# Fitting a minibinder to a charged and greasy surface

How does a small protein grip a surface where charged side chains sit beside greasy ones? Covering hydrocarbon is generally rewarding, but a polar group stripped of water needs a new partner. That is the problem posed by this site on ADP-ribose pyrophosphatase from Streptoalloteichus.

The target: MRRTAPVGARVAGPVVRPSGPAVVEYRNPWFRVRRQTYVDALGRHHDYHYVDKADSVLVVPRTEDGQYVMVGCERPTFPGHRGVEFPQGGVEDGETVEAAALRELAEETGWAGAAPRRLGVLQEAAGFANASAHVVAVTARRRAVRRGEEAFEAGLRPLLVSGEEIGALVSRGAVRDAATLAACFLLHVSAG

The starting binder, 63 residues long: MTRDERNYRRFMEGYYAYLRRTDERLARGEITEEEYEDLLWGALDVANAYNVGYAARKRAAAR

Backbone model:
Amino acid sequence: MRRTAPVGARVAGPVVRPSGPAVVEYRNPWFRVRRQTYVDALGRHHDYHYVDKADSVLVVPRTEDGQYVMVGCERPTFPGHRGVEFPQGGVEDGETVEAAALRELAEETGWAGAAPRRLGVLQEAAGFANASAHVVAVTARRRAVRRGEEAFEAGLRPLLVSGEEIGALVSRGAVRDAATLAACFLLHVSAG
Amino acid sequence: MTRDERNYRRFMEGYYAYLRRTDERLARGEITEEEYEDLLWGALDVANAYNVGYAARKRAAAR
């Protein structure tokens, strides 16, 4: 008898293995929903559903005078909840993580970046999506480039935030994006 | 420290003091959570405007 696994289910390793290829059950230009059958430690067959999408970058842009470029935004998935986030977006086909970081910074904020440096990799939703978020530190330099004026990104609002100010925002719940919070921690430990 | 750097630090100290007072008002029940969020975001808007202006003046001075 085949079972459908709950979202994010963990299975007994190391004896869990896929049984046959994953099947696409839904797709749009941004992601697919795949169903993977696997066999657990007890020989039971499970259908595991997950989102298959491109990896992303999360950009930690610091100006030469020590401020961070962030965005104020509201996501359609959480209407009415404003938040402060670091810039982020998908890695395009054939694009390096470093190139994606510089592109997303420019598109969301109008800032040019330099000297990209990887800080770490996040599995933002490991039980639900197979994509990683690559955290990239960047030196931010101003430009008169306007991006993000298309319908969806028109609501992004660039902010300059000091490091101390980030702490004040985090402690008050103004930063709710898990990837942004994780990047703050990676930045903190990499300073040591 | 330049005069502009002293002014920036003074502004930021006032901003953080305002945030702390606003936290206390929420804790005492003087404002709702909704009102607290609006005050926080209003203060953030003011601080952002100051940060943008300060960064621009620092860049001009460094030229």
């Amino acid at each position: 008898m085949r079972r459908t696994a709950p979202v994010g289910a963990r299975v007994a390793g190391p004896v869990v293995r896929p049984s046959g290829p994953a099947v696409v059950e839904y797709r749009n230009p941004w992601f697919r929903v795949r169903r993977q059958t696997y066999v657990d430690a007890l020989g039971r067959h499970h259908d595991y559903h997950y989102v298959d999408k491109a990896d992303s970058v999360l950009v930690v842009p610091r100006t030469e005078d020590g401020q961070y470029v962030m965005v104020g935004c509201e996501r359609p998935t959480f209407p009415g909840h404003r938040g402060v986030e670091f810039p982020q977006g998908g890695v395009e086909d054939g694009e390096t993580v470093e190139a994606a970081a510089l592109r997303e910074l420019a598109e969301e904020t109008g800032w040019a970046g330099a000297a990209p440096r990887r800080l770490g990799v996040l599995q933002e939703a490991a039980g639900f999506a197979n994509a990683s978020a690559h955290v990239v530190a960047v030196t931010a330099r101003r430009r008169a480039v306007r991006r993000g004026e298309e319908a969806f990104e028109a609501g992004l609002r660039p902010l300059l935030v000091s490091g101390e100010e980030i702490g004040a925002l985090v402690s008050r719940g103004a930063v709710r994006d898990a990837a942004t919070l994780a990047a703050c921690f990676l930045l903190h430990v990499s300073a040591g | 420290m330049t005069r502009d750097e002293r002014n920036y630090r003074r502004f930021m100290e006032g901003y953080y003091a305002y945030l702390r007072r606003t936290d206390e008002r929420l804790a005492r029940g003087e404002i709702t959570e909704e009102e607290y969020e609006d005050l926080l975001w209003g203060a953030l808007d003011v601080a952002n405007a100051y940060n943008v202006g300060y960064a621009a003046r620092k860049r001009a001075a460094a030229r």

Every structure and binding outcome here comes from calculation, and none from experiment. Two binder helices face the site, and each candidate is built from, and compared with, the current lead.

## 1. A to S at position 55

With this mutation, predicted affinity increases. The binder's alanine, on helix 2, only grazes target D65 and L160, whereas serine hydrogen-bonds to D65. Binder K58 also settles against D65. A small donor beside a carboxylate plausibly explains the gain, and S55 joins the current lead.

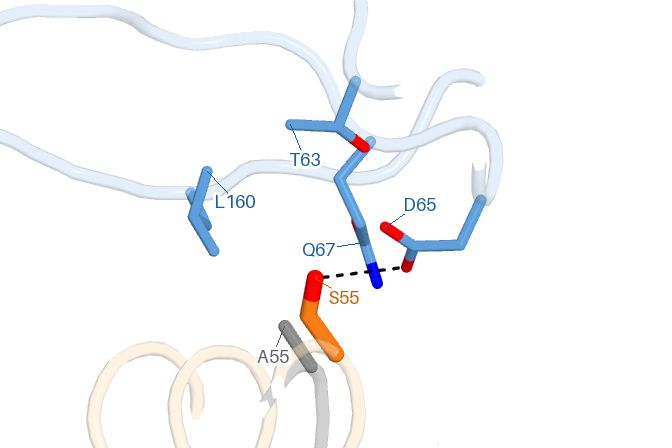
A to S at position 55 near target D65 and L160, with the old side chain gray, the new one orange and target residues blue. Dashes in these pictures mark polar contacts in a single prediction; the description keeps to bonds found in a majority of the models.

## 2. N to S at position 48

The predicted effect is neutral. Both helix 2 side chains rest on target L159 and hydrogen-bond to the backbone of L160, so serine seems able to do the same job. The lead keeps N48.

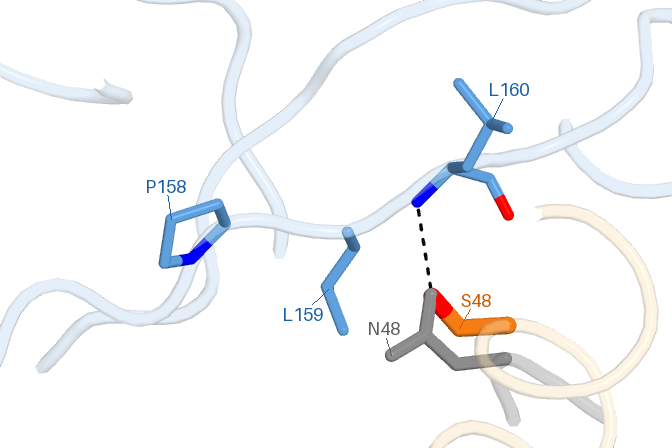
N to S at position 48, beside target L159 and L160.

## 3. D to T at position 23

This candidate is strongly disfavored by the calculation. Binder D23, on helix 1, lies against target R172 and forms a salt bridge with it. With neutral threonine, no reliable binding pose emerges, suggesting that this charge pair anchors the helix.

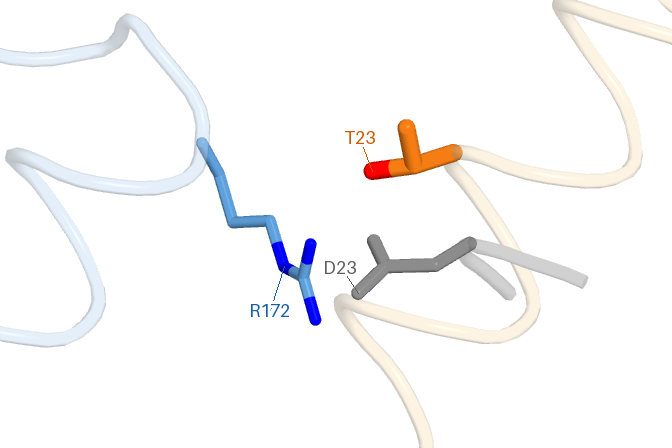
D to T at position 23, with target R172.

## 4. Y to F at position 16

The modelled interaction gets stronger. On helix 1, phenylalanine keeps tyrosine's packing against target E164, E165 and A168, while giving up a hydrogen bond to the E165 backbone. That bond appears dispensable, though the contacts don't explain the gain. F16 is carried forward.

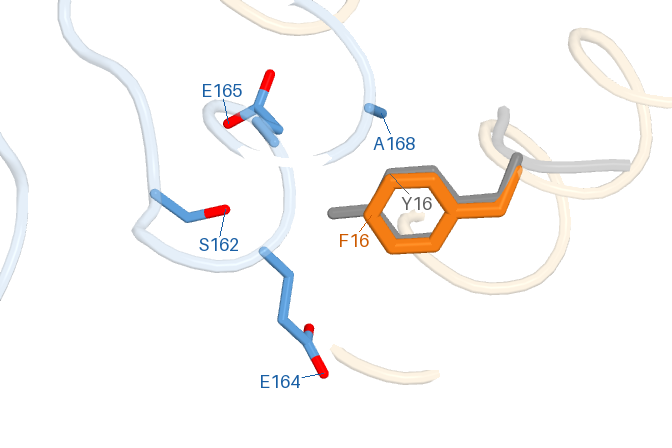
Y to F at position 16, against target E164, E165 and A168.

## 5. R to H at position 20

Predicted affinity holds steady. Either side chain on helix 1 merely brushes target R172, probably too lightly to matter. R20 stays.

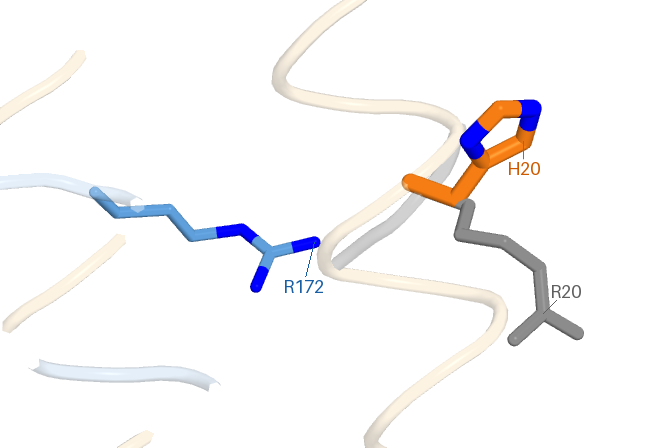
R to H at position 20, near target R172.

## 6. T to D at position 32

The candidate scores level with the current lead. This binder loop position has no lasting target contact with either residue, and the mutation is left behind.

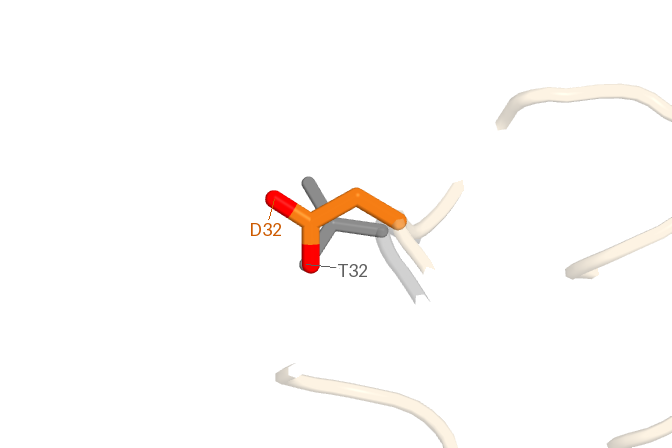
T to D at position 32, with no target residue close enough to draw.

## 7. Y to N at position 15

The calculation shows no real preference. Binder Y15, on helix 1, leans on target E165, and asparagine loses that contact, apparently at little cost. The lead is unchanged.

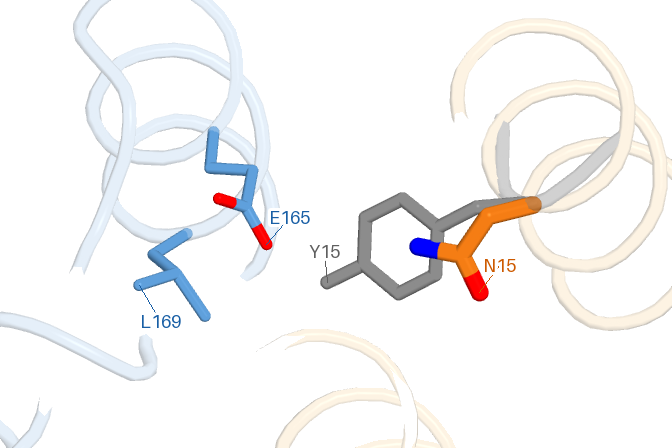
Y to N at position 15, with target E165 and L169.

## 8. S to D at position 55

Predicted affinity decreases sharply. The hydrogen bond to target D65 disappears, aspartate finds no steady partner, and the binder shifts its pose. Replacing a donor with a negative charge beside another carboxylate likely causes repulsion.

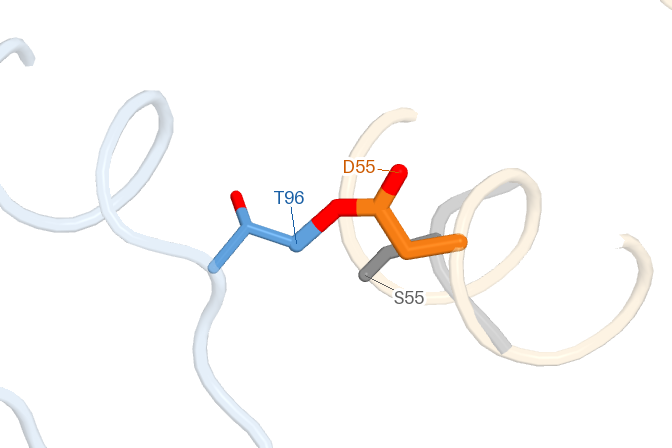
S to D at position 55, with the old binder laid onto the new pose and target T96 drawn.

## 9. R to Q at position 3, G to E at 14, W to F at 41

Together, these mutations are favored by the calculation. Positions 3 and 14, on helix 1, make no steady target contact before or after. On helix 2, phenylalanine keeps tryptophan's packing on target R82 and G83 and trades V84 for A174, while binder E37 gains a salt bridge to R82.

The smaller ring may fit better, or replacing glycine may steady helix 1, but the contributions can't be separated. All three enter the current lead.

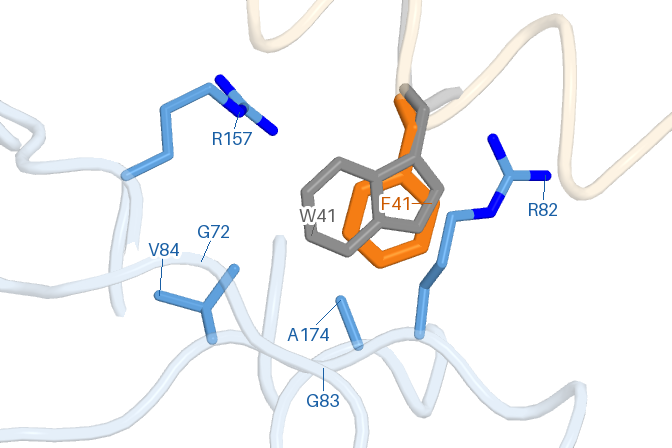
W to F at position 41, among target R82, G83, V84 and A174.

## 10. E to Q at position 37, L to M at 40, F to E at 41

The predicted effect is strongly negative, and no convincing pose remains. In the lead, these helix 2 residues supply salt bridges to target R82 and R176 (E37), packing on R172 (L40), and packing on R82, G83 and A174 (F41). Losing the charge or the ring could be costly, but no single mutation can be blamed.

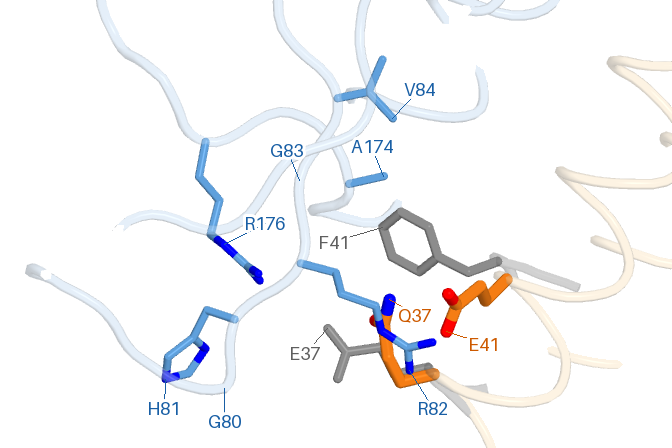
F to E at 41 and E to Q at 37, laid onto the earlier pose near target R82, A174 and R176.

## 11. E to Y at position 37, A to L at 47, N to G at 48

This combination scores far below the current lead, and its placement is uncertain. Tyrosine cannot reproduce the salt bridges to target R82 and R176. Leucine adds bulk where alanine skims target E165, and glycine removes the side chain serving target L159 and L160 and may loosen helix 2. Any of these could contribute.

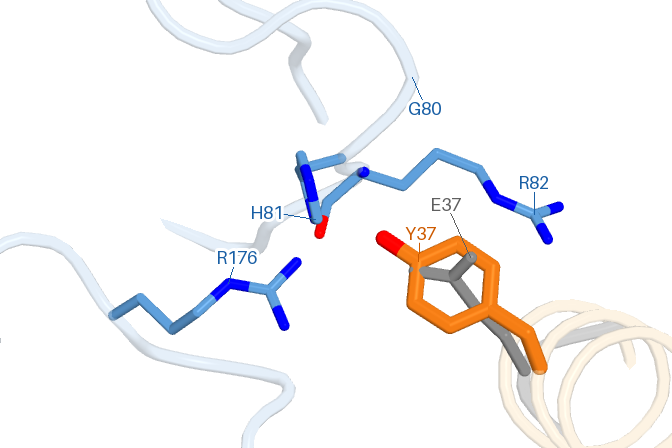
E to Y at position 37, laid onto the earlier pose near target R82 and R176.

## 12. Y to R at position 8

The modelled interaction is essentially unchanged. Tyrosine on helix 1 hydrogen-bonds to target Q67, while arginine only grazes Q67 and S162. Binder R59 picks up packing on target R142. The hydrogen bond looks replaceable, but the lead retains Y8.

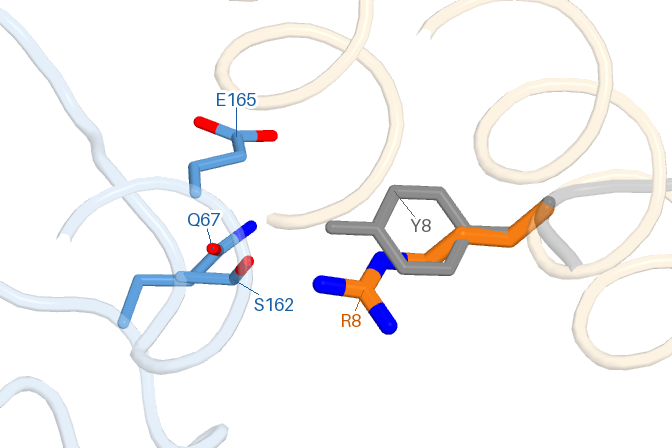
Y to R at position 8, near target Q67 and S162.

## 13. L to E at position 19, E to Q at 37, L to E at 40

Predicted affinity decreases steeply, with no dependable pose. Binder L19 and L40 press on target R172 from separate helices. Glutamates might seem natural partners for arginine, but its long side chain also welcomes greasy neighbors, and extra acids may repel binder D23. Position 37 loses its charge too, so the cause remains ambiguous.

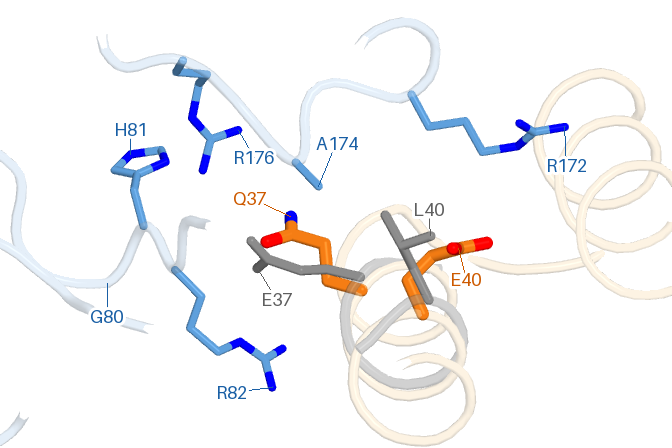
E to Q at 37 and L to E at 40, laid onto the earlier pose near target R82, R172 and R176.

## 14. E to L at position 37, D to N at 38, R to K at 59

The modelled interaction gets weaker. On helix 2, binder E37 loses its salt bridges to target R82 and R176, and D38 loses its own to R82; their replacements make only glancing contacts. Position 59 touches the target lightly either way. The missing charges are the likelier cause, though they are not tested alone.

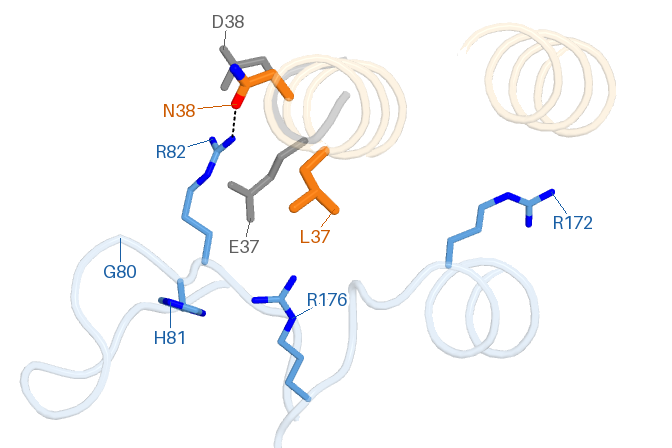
E to L at 37 and D to N at 38, with target R82, R172 and R176.

## 15. Y to A at position 54

The predicted effect is negative. Binder Y54, on helix 2, only brushes target Q67, and alanine makes no steady contact. So light a touch hardly explains the loss; perhaps the ring supports the binder's own fold.

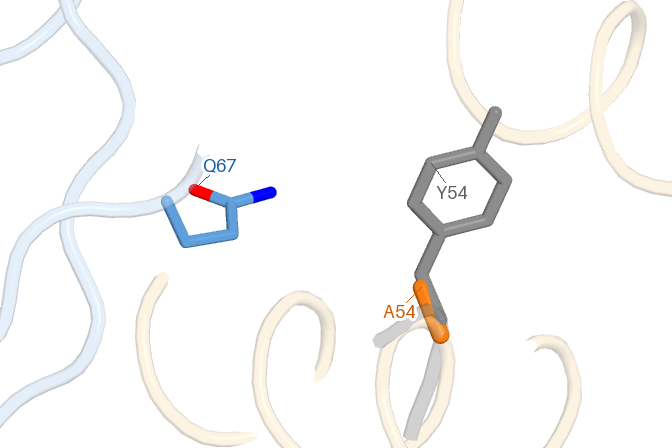
Y to A at position 54, near target Q67.

## 16. S to I at position 55

Isoleucine is disfavored by the calculation. It packs against target D65, Q67 and L160, but cannot hydrogen-bond to D65, and binder N51 loses its packing on Q67. Taken with alanine and aspartate, this suggests that the position suits a small, neutral donor.

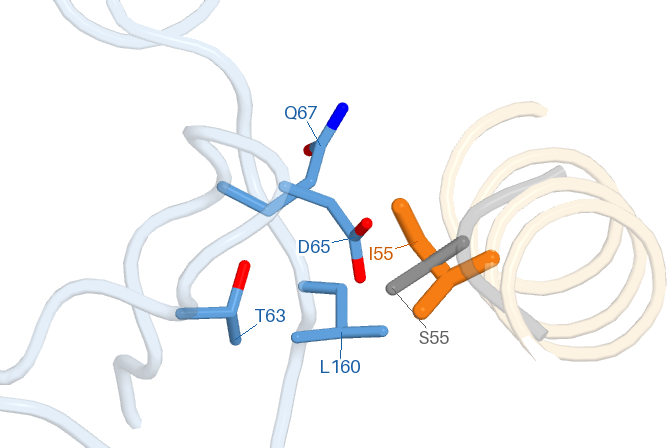
S to I at position 55, among target D65, Q67 and L160.

## 17. L to F at position 44

Predicted affinity decreases. Leucine on helix 2 rests on target L169, and phenylalanine also reaches V84, L159 and V161. However, binder E37 and D38 lose their salt bridges to target R82, which pairs with binder D45 instead, and binder F41 leaves target G83. The larger ring seems to gain contact at its neighbors' expense.

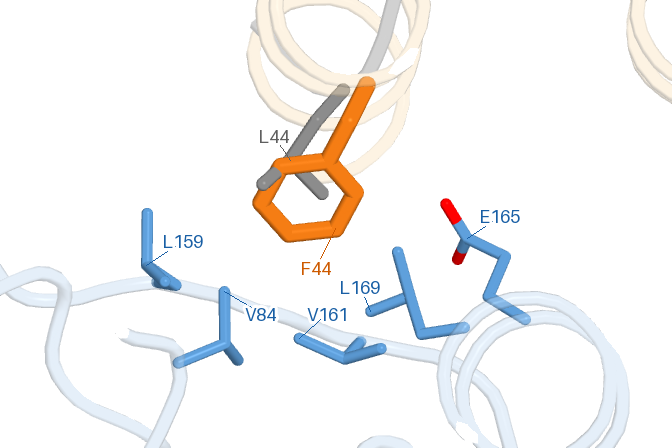
L to F at position 44, among target V84, L159, V161 and L169.

## 18. F to H at position 16

This candidate scores about even with the current lead. Histidine gives up packing on target E165 and A168, but stays against E164 and hydrogen-bonds to it, while binder M12 also meets E164. The gains may offset the losses, and F16 stays.

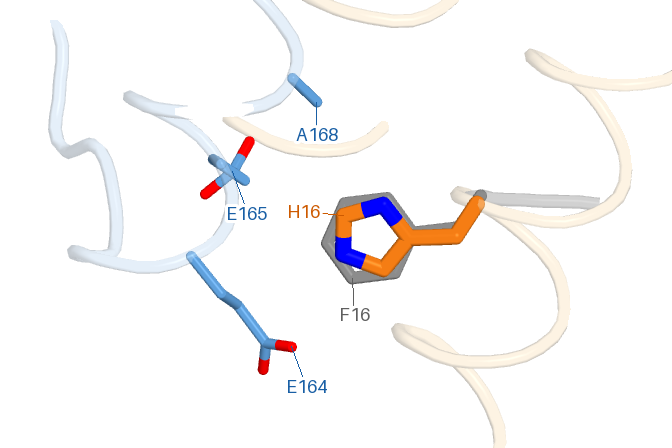
F to H at position 16, beside target E164, E165 and A168.

## What this target asks of a binder

The best design is candidate 9, which carries Q3, E14, F16, F41 and S55. Its interface is confidently modelled, and its predicted affinity is far above that of the start.

Its sequence: MTQDERNYRRFMEEYFAYLRRTDERLARGEITEEEYEDLLFGALDVANAYNVGYSARKRAAAR

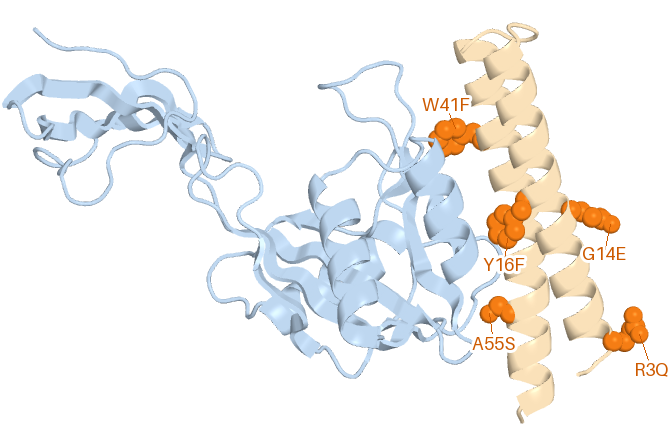
The final complex, with the target pale blue, the binder pale orange and side chains that differ from the start as orange spheres.

The predictions favor acids facing the target's arginines. The clearest case is binder D23 with target R172. Binder E37 and D38 pair with target R82, and E37 also with R176, though these acids are only changed in combinations. Binder D45 pairs with target R157 but is untested.

Between the charges, the models favor moderately sized greasy groups: binder L19 and L40 on target R172, F41 by target R82 and A174, and L44 on target L169. Binder position 16 does best with phenylalanine or histidine by target E164. Along the target strand, binder N48 and N51 hydrogen-bond to the L160 backbone, with serine also serving at 48. Binder S55 supplies a small donor for target D65, and Y54 is worth keeping. Binder positions 8, 15, 20 and 32 tolerate the replacements tried.

The calculations argue against neutralizing the binder's arginine-facing acids, placing an acid or a bulky hydrocarbon at 55, enlarging 44, and combinations that turn 19, 40 or 41 acidic. On this surface, extra packing is a poor predicted trade when it displaces a well-placed polar partner.